# Mutating an antibody Fv against a stress-response A/B barrel protein

A protein surface that mixes flexible charged side chains with a glycine-rich loop asks two things of a binder. It must place polar partners precisely enough to compete with water, and it must cover a stretch of backbone that offers little to grip. This was the problem posed by a stress-response A/B barrel domain-containing protein from Pleosporomycetidae, whose sequence here may represent just one domain. All the structures and binding outcomes below were computed, and none was measured.

Target sequence: MPQIQRLTLFKIPDAADLDQALAAYAKLEANNQKDGKPYILQMKAYKLHEDERSQGYTLAARTVFASLDDMKYYDNDCPAHGELKATVKPLIKGGPPLVLYMDF

Starting Fv: VH: EVQLVESGGGLVQPGGSLRLSCAASGLVSKNSQQRWVRQAPGKGLEWVSLITYGGSTLYADSVKGRFIISRHNSKNILYLQMNSLRAEDTAVYFCARVDSKTGLKVWGQGTAVTVSA VL: DIQLTQSPSFLSASVGDRVTITCRASQGVDDFLAWYQQKPGRAPKLLIYAADWLVSGVPSRFSGSGSGTVFTLTISSLQPEDFATYYCQQLYDDRATFGQGTKLEIK

Modelled complex:
Amino acid sequence: MPQIQRLTLFKIPDAADLDQALAAYAKLEANNQKDGKPYILQMKAYKLHEDERSQGYTLAARTVFASLDDMKYYDNDCPAHGELKATVKPLIKGGPPLVLYMDF
Amino acid sequence: EVQLVESGGGLVQPGGSLRLSCAASGLVSKNSQQRWVRQAPGKGLEWVSLITYGGSTLYADSVKGRFIISRHNSKNILYLQMNSLRAEDTAVYFCARVDSKTGLKVWGQGTAVTVSA
Amino acid sequence: DIQLTQSPSFLSASVGDRVTITCRASQGVDDFLAWYQQKPGRAPKLLIYAADWLVSGVPSRFSGSGSGTVFTLTISSLQPEDFATYYCQQLYDDRATFGQGTKLEIK
């Protein structure tokens, strides 16, 4: 079964809020666990360059999972991701995150 | 503005066939899923079928093997070929597409299909 | 399939009332949950997407909340035009199933 690459794009207009979101992704990298083990195969978040074609998106996060089941765990059951969502959701303006995923 | 217009509905006997069309105008996303949803009289909304950007198709179990979703990309038309129709297929059929500007689903007004002896 | 169960199936209320409709999913759907309003003879109208994002042009008296398996639609002060049937829809998988609907009637 193929690995799953996921891109999550956020509209976070305030610079201090962007730093807070990046810190939240660093915590996710440190704390993600499934059955007591890290399960996110690759993870990095990036500030985006300002460009009108980016349509207000300012942060991109890339996560890679071993399977769709691991991504479903990430969505619904991962406590570390739950903490990230609680931190980042109030920082988002102008629309929810754009979530894209594909075979990797 | 995006507008979707369904057509091809009507009265048909059980075992018959109909072909529904959904013509789109305005800025609809050509890179997203296109869907049929139906609603029987006095009942709730029921997902029927979709076709992905890449052309993959998916069907509700109740219609699998009898209905065929297809599209004509250059004419911006979505189709539903309905074969071996049954009384339980009686419904208003809506198409749904994605508005390119908003990224949100837009619905047509629906076309009525009645399957009656 | 991911099943969505709405409660109540019928709700009788007066203009000015606050009402809450609940949608429960059989599996986690994260925040990929939409709410629709439908009036008789009309197509469904999208009110809320991604659990709690209000569609532009929808009155602010409509709000949504929830994540995972339990979601709510709230109308803070009913208006005459709000008497309709309301549906939730999950968009977590391709089947994009609907709840059975909640009919909101004038008392």
């Amino acid at each position: 079964m193929p690995q799953i690459q996921r891109l999550t794009l956020f509209k976070i207009p305030d610079a201090a809020d962007l730093d807070q979101a990046l810190a939240a992704y660093a915590k996710l990298e440190a704390n993600n666990q499934k059955d007591g083990k890290p399960y996110i195969l690759q993870m990095k978040a990036y500030k985006l360059h300002e460009d009108e074609r980016s349509q207000g998106y300012t942060l991109a996060a890339r996560t890679v999972f071993a399977s769709l089941d691991d991504m479903k765990y990430y969505d619904n059951d991962c406590p570390a991701h739950g903490e990230l969502k609680a931190t980042v959701k109030p920082l988002i303006k102008g629309g929810p995150p754009l979530v894209l995923y594909m075979d990797f | 503005e995006v507008q979707l217009v369904e057509s091809g509905g009507g009265l048909v006997q059980p075992g018959g066939s109909l072909r529904l069309s959904c013509a789109a105008s305005g800025l609809v996303s050509k890179n997203s899923q296109q869907r049929w949803v139906r609603q029987a009289p006095g009942k709730g909304l029921e997902w029927v079928s979709l076709i992905t950007y890449g052309g993959s198709t998916l069907y509700a179990d109740s219609v699998k093997g009898r209905f065929i979703i297809s599209r004509h990309n250059s004419k911006n038309i979505l189709y539903l070929q309905m074969n071996s129709l049954r009384a339980e297929d009686t419904a208003v059929y809506f198409c749904a597409r994605v508005d390119s500007k908003t990224g949100l689903k837009v619905w047509g007004q629906g076309t009525a299909v009645t399957v009656s002896a | 399939d991911i099943q969505l169960t709405q409660s109540p199936s019928f709700l009788s209320a007066s203009v000015g009332d606050r009402v809450t409709i609940t949608c429960r999913a059989s599996q986690g759907v994260d925040d990929f949950l939409a709410w629709y309003q439908q009036k008789p003879g009309r197509a469904p109208k999208l009110l809320i997407y991604a659990a709690d994002w209000l569609v532009s042009g929808v009155p602010s008296r409509f709000s949504g909340s929830g994540s995972g398996t339990v979601f709510t639609l709230t109308i803070s002060s009913l208006q005459p035009e709000d008497f309709a049937t309301y549906y939730c829809q999950q968009l977590y998988d391709d089947r994009a199933t609907f709840g059975q609907g909640t009919k909101l009637e004038i008392k």

Residues are numbered sequentially along each chain, not by an antibody convention. The target's helices presented Lys72, Asp75, Asn76, Lys85 and Lys89, while a loop ran from Ile92 to Pro96.

In the starting design, only the light chain made steady contact. Its Gly28, Asp30, Asp52 and Tyr92 met the helical residues, its Tyr49, Ala50 and Trp53 lay against the loop, and its Phe32 rested on the target's Val99. Each mutant was built on the running best and compared with it, beginning with this design.

## Light-chain Gly28Thr/Asp30Tyr

The Gly28Thr/Asp30Tyr mutant was predicted to bind the target far worse. In CDR-L1, both original residues had made backbone hydrogen bonds with the target's Asn76. Asp30 had also formed a salt bridge with the target's Lys85, while sitting against the like-charged Asp75. Tyrosine removed the charge and threonine added a branched side chain where there had been none. Either could have hurt, and the mutant could not be placed reliably on the target.

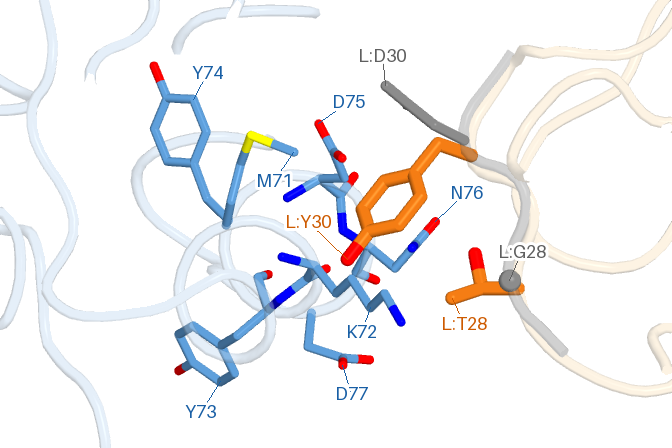
Light-chain Gly28Thr/Asp30Tyr laid onto the earlier pose near the target's Lys72, Asp75 and Asn76, with old side chains gray, new ones orange and target residues blue. Here and below, any dashes link polar atoms that lie close in one sampled model; the discussion ignores those that don't recur across predictions.

## Light-chain Asp30Tyr/Trp53Phe

With Asp30Tyr/Trp53Phe, the modelled binder held the target far less firmly. Trp53, in CDR-L2, had spread its indole across the target's Ile92, Gly94, Gly95 and Pro96. Glycines leave the backbone exposed, which suits a broad, flat ring, and phenylalanine would cover less of it. But the Asp30 charge was removed too, and no dependable pose emerged to help divide the blame.

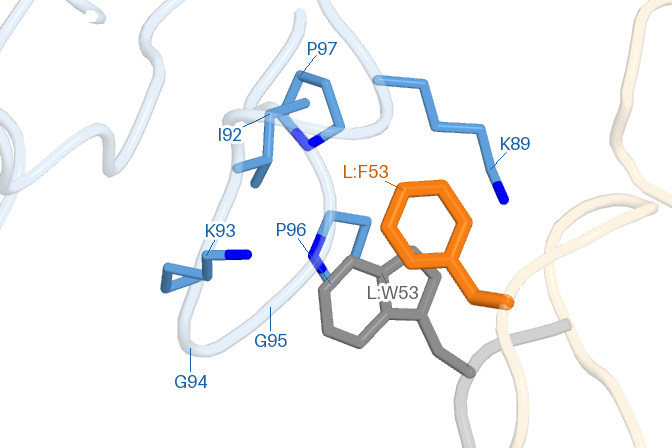
Light-chain Trp53Phe beside the target's loop from Ile92 to Pro97.

## Heavy-chain Gly103Gln/light-chain Asp31Glu

Per the model, Gly103Gln/Asp31Glu probably boosted affinity by a large margin. Light-chain Asp31, in CDR-L1, had made no steady contact, whereas Glu31 lay against the target's Lys89 and formed a salt bridge with it. The extra methylene presumably brought the carboxylate within reach, giving that lysine a second acidic partner alongside light-chain Asp52.

Heavy-chain position 103, in CDR-H3, had no lasting contact before or after, and light-chain Tyr92 lost its packing against the target's Lys72. The new bridge was the likeliest explanation for the gain, although Asp31Glu was never tested alone. Both mutations were carried forward.

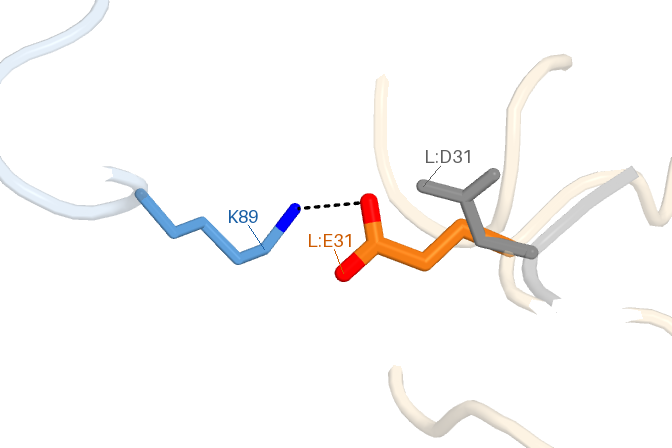
Light-chain Asp31Glu with the target's Lys89.

## Light-chain Gly28Trp/Asp30Gly

With Gly28Trp/Asp30Gly present, the binder's hold was expected to loosen drastically. Light-chain Gly28 by now only grazed the target's Asn76, but Asp30 still bridged to Lys85. The mutant put the largest side chain at the first position and stripped the second bare. No convincing complex formed, perhaps through crowding, loss of the bridge or a reshaped CDR-L1.

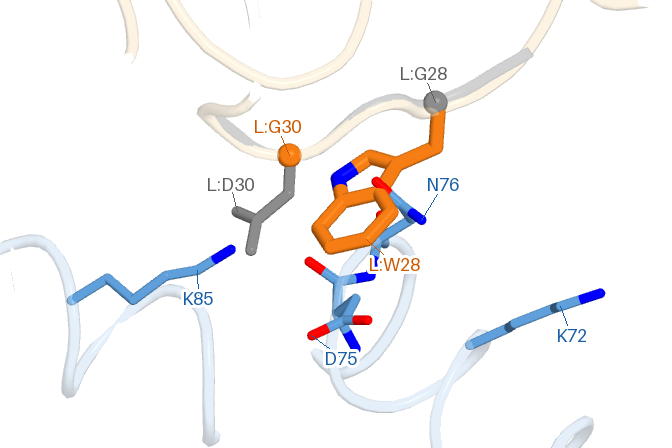
Light-chain Gly28Trp/Asp30Gly laid onto the earlier pose, with the target's Lys72, Asp75, Asn76 and Lys85.

## Heavy-chain Tyr53Trp/Val98Pro

Tyr53Trp/Val98Pro seemed to leave predicted affinity intact. Neither the CDR-H2 aromatic nor the CDR-H3 residue engaged the target in either form, so the larger ring apparently had nothing to cover. The running best stood.

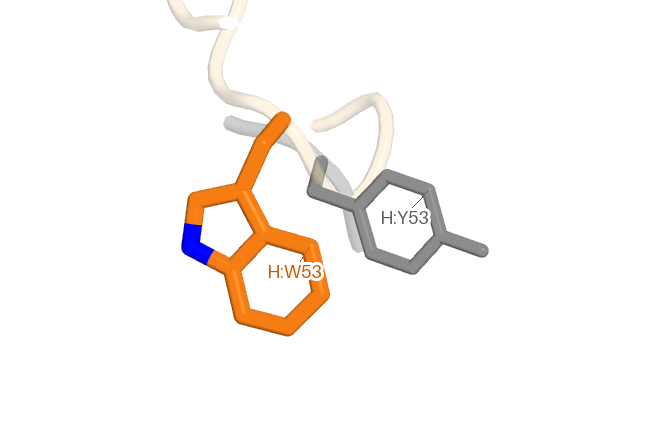
Heavy-chain Tyr53Trp, with no target residue near enough to draw.

## Heavy-chain Ser32Pro/light-chain Phe32Ala

The Ser32Pro/Phe32Ala mutant probably bound better, according to the prediction. Light-chain Phe32, in CDR-L1, had been only brushing the target's Val99, and alanine gave up even that. Heavy-chain position 32, in CDR-H1, made no steady contact as serine or proline. Meanwhile, light-chain Tyr92 regained its packing against the target's Lys72.

Removing the ring may have let the light chain settle, or proline may have stiffened its own loop, but the two effects were not separated. This became the running best.

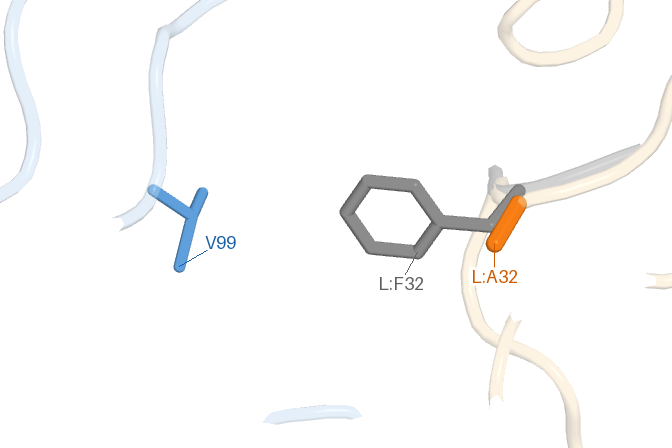
Light-chain Phe32Ala near the target's Val99.

## Heavy-chain Gly54Asp/Val98Leu

With Gly54Asp/Val98Leu, the binder held the target about as firmly in the model. Both positions, in CDR-H2 and CDR-H3, remained without steady contacts. The added acid found no lysine partner on the target, and the mutations were not kept.

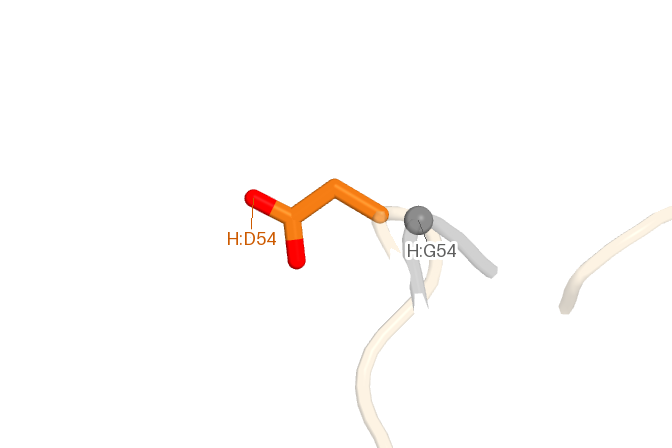
Heavy-chain Gly54Asp, with no target residue in drawing range.

## Light-chain Tyr49Phe

Per the model, Tyr49Phe probably did little to alter affinity. This framework residue stacked against the target's Pro96 with or without its hydroxyl. Aromatic faces pair well with proline rings, and this single mutation suggested that the hydroxyl contributed little. The running best retained tyrosine.

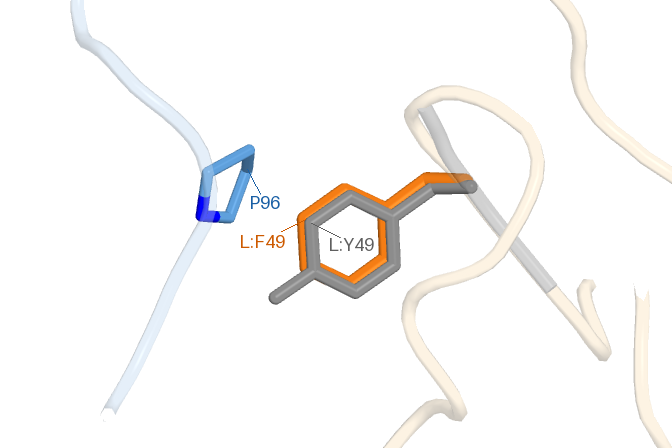
Light-chain Tyr49Phe against the target's Pro96.

## Light-chain Asp94Asn

Once Asp94Asn was in place, the binder's hold was predicted to tighten. The gain belonged to this CDR-L3 mutation alone, yet neither residue touched the target consistently, so the contacts did not explain it. Swapping a carboxylate for an amide might have acted through loop conformation or longer-range electrostatics. Asn94 joined the running best.

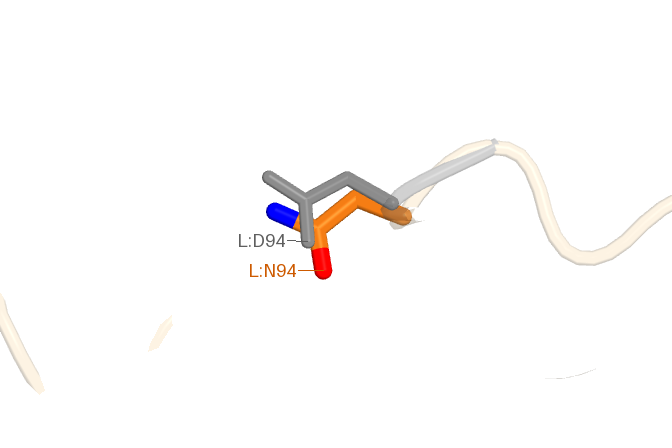
Light-chain Asp94Asn, with no target residue close enough to show.

## Light-chain Ala96Gly

Ala96Gly appeared to leave computed affinity essentially unchanged. The deleted methyl group, also in CDR-L3, had no steady partner on the target, and glycine gained none. Alanine stayed.

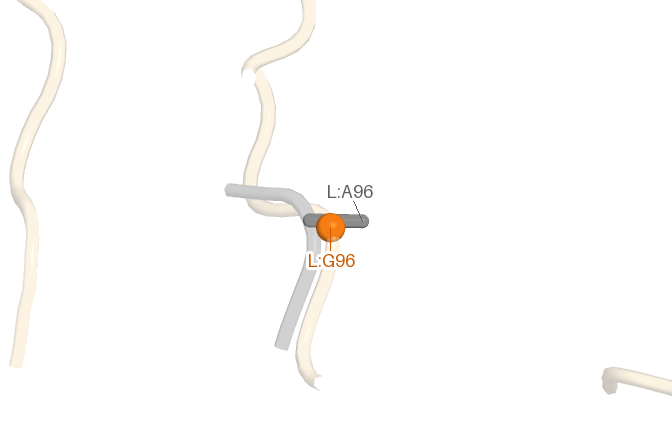
Light-chain Ala96Gly, with no target residue near enough to include.

## Light-chain Tyr49Thr/Trp53Thr

The Tyr49Thr/Trp53Thr mutant was predicted to bind far worse. Light-chain Tyr49 had rested on the target's Pro96, and Trp53 now covered the whole stretch from Ile92 to Pro96, including Lys93. Two short threonines could hardly replace that surface, and the binding mode became uncertain. Together with the tolerated Tyr49Phe, this suggested that the loop needed aromatic cover, without showing which ring mattered more.

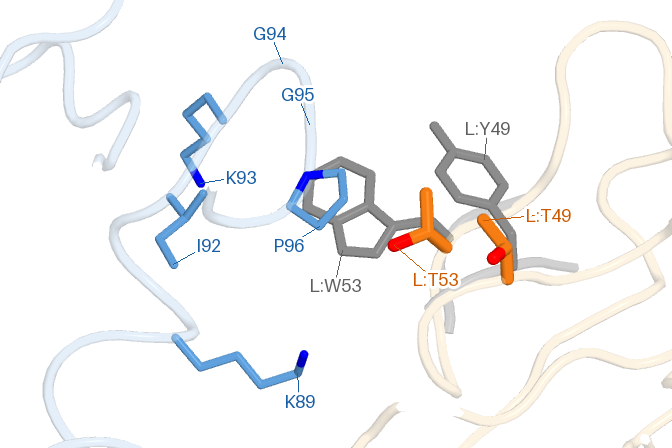
Light-chain Tyr49Thr/Trp53Thr laid onto the earlier pose, beside the target's Lys89 and Ile92 to Pro96.

## Light-chain Gly28Leu/Asp52Phe

With Gly28Leu/Asp52Phe, the binder's modelled grip was much weaker. Asp52, in CDR-L2, had been one of the two acids paired with the target's Lys89, and phenylalanine could not form that salt bridge. Leucine also added bulk where Gly28 had skimmed the target's Asn76. With no trustworthy pose, either cause remained plausible.

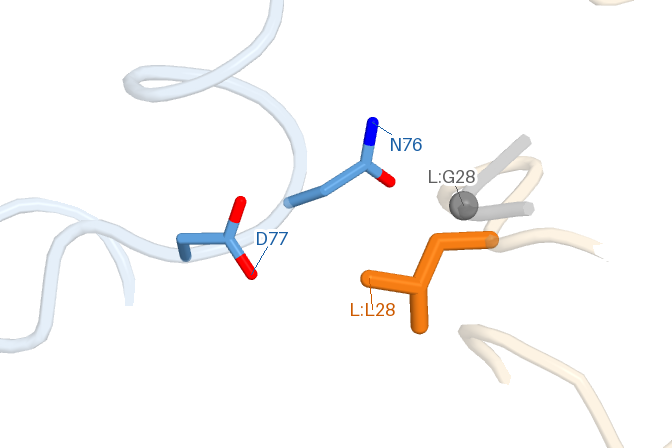
Light-chain Gly28Leu near the target's Asn76 and Asp77.

## Light-chain Asp30Asn/Tyr49Pro

Per the model, Asp30Asn/Tyr49Pro probably lowered affinity sharply. Asparagine kept the size of Asp30 and should have eased repulsion from the target's Asp75, but it lacked the charge to pair with Lys85. Proline removed the aromatic ring from the target's Pro96 and may have distorted the framework strand. The complex was too poorly defined to judge the asparagine separately.

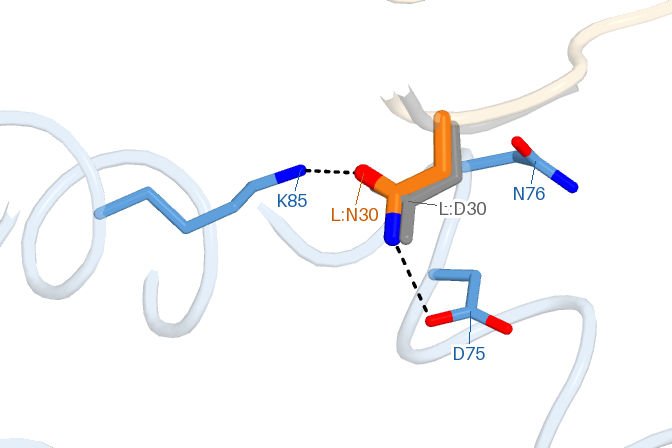
Light-chain Asp30Asn with the target's Asp75, Asn76 and Lys85.

## Heavy-chain Gln34Lys/Val98Pro

With Gln34Lys/Val98Pro present, the binder's hold was expected to stay about the same. Neither the CDR-H1 nor the CDR-H3 position had a persistent contact before or after, consistent with an interface carried by the light chain. The running best was unchanged.

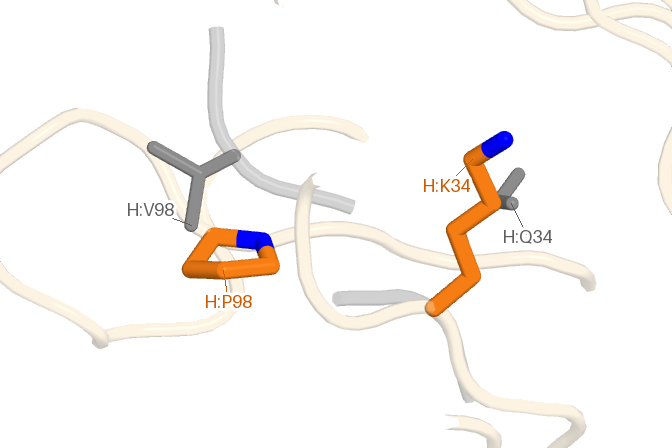
Heavy-chain Gln34Lys/Val98Pro, with no target residue close enough to draw.

## Light-chain Gly28Ser/Asp30Glu

Gly28Ser/Asp30Glu seemed to diminish predicted affinity greatly. Both mutations were conservative, yet the Fv found no reliable seat. Glutamate preserved the charge, but its extra length may have misplaced the carboxylate between the target's Lys85 and Asp75. Alternatively, even serine may have disturbed the backbone that Gly28 allowed beside the target's Asn76.

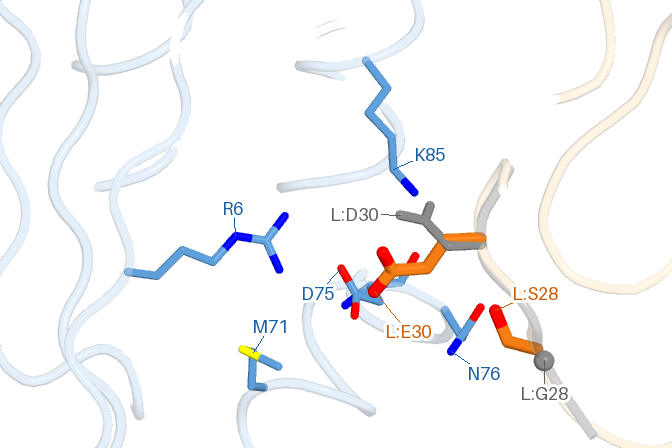
Light-chain Gly28Ser/Asp30Glu laid onto the earlier pose, with the target's Asp75, Asn76 and Lys85.

## Light-chain Gly28Asn/Ala50Leu

The Gly28Asn/Ala50Leu mutant probably bound far worse, by the model's estimate. Ala50, in CDR-L2, had set its methyl group directly against the target's Pro96, where leucine may have been too large. However, the glycine next to the target's Asn76 was replaced as well, and no credible pose distinguished the two effects.

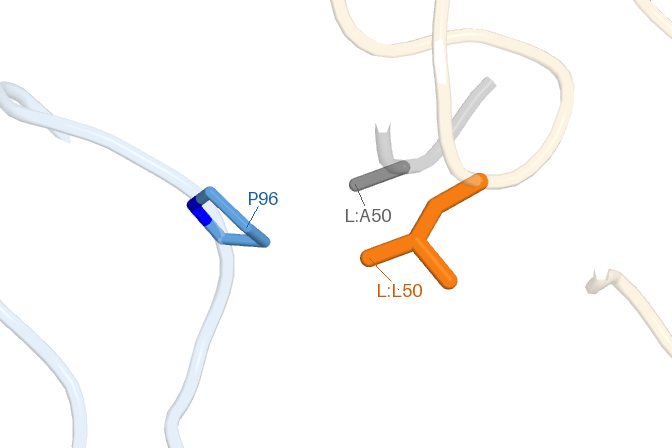
Light-chain Ala50Leu beside the target's Pro96.

## Light-chain Asp30Glu/Tyr92Val

With Asp30Glu/Tyr92Val, the binder was computed to hold the target far less firmly. Tyr92, in CDR-L3, had lain against the target's Asp75 and hydrogen-bonded to it, and valine offered neither the reach nor a hydroxyl. Lengthening Asp30 may have further disturbed the same patch around the target's Asp75, Asn76 and Lys85. The mutant's position on the target was left unresolved.

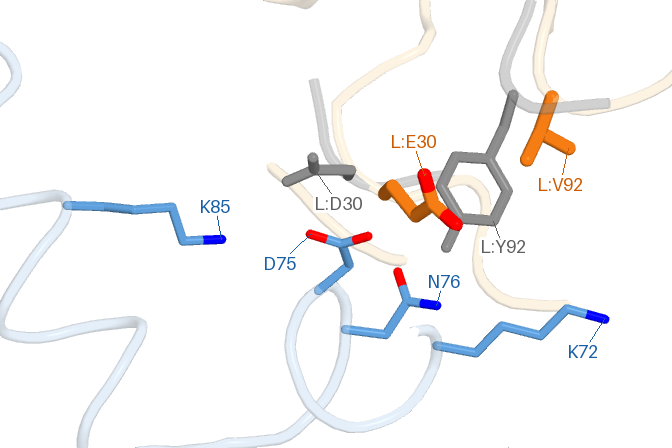
Light-chain Asp30Glu/Tyr92Val with the target's Lys72, Asp75, Asn76 and Lys85.

## The best design

The best design overall was the one completed by light-chain Asp94Asn. It also carried heavy-chain Ser32Pro/Gly103Gln and light-chain Asp31Glu/Phe32Ala. It was predicted to bind far better than the start, with a moderately confident interface. Of the mutated residues, only light-chain Glu31 contacted the target steadily.

Final Fv: VH: EVQLVESGGGLVQPGGSLRLSCAASGLVSKNPQQRWVRQAPGKGLEWVSLITYGGSTLYADSVKGRFIISRHNSKNILYLQMNSLRAEDTAVYFCARVDSKTQLKVWGQGTAVTVSA VL: DIQLTQSPSFLSASVGDRVTITCRASQGVDEALAWYQQKPGRAPKLLIYAADWLVSGVPSRFSGSGSGTVFTLTISSLQPEDFATYYCQQLYDNRATFGQGTKLEIK

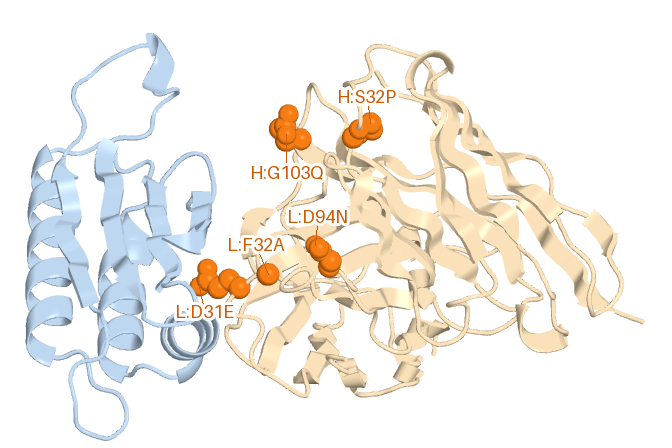
The final complex, with the target pale blue, the binder pale orange and side chains that differ from the start as orange spheres.

## What this target wants

On the helices, the predictions favored well-placed light-chain acids: Asp30 for the target's Lys85 and Asn76, and Glu31 with Asp52 for its Lys89. Length appeared to matter along with charge, since glutamate accompanied a gain at position 31 but only losses at position 30. Light-chain Tyr92 supplied a ring and a hydrogen bond for the target's Asp75.

Over the target's Ile92 to Pro96 loop, they favored light-chain Trp53 as a broad cover, tyrosine or phenylalanine at position 49, and the small Ala50. Away from steady contact, neutral light-chain Asn94 was preferred to aspartate, and the light-chain Phe32 ring proved dispensable. Mutants confined to the heavy chain made little difference.

The predictions argued against replacing light-chain Gly28 or Asp30, neutralizing Asp52, enlarging Ala50, shrinking Trp53, or losing the rings at positions 49 and 92. Every such mutant fared far worse, but each carried two mutations, so the evidence applied more firmly to the pairs than to any single residue.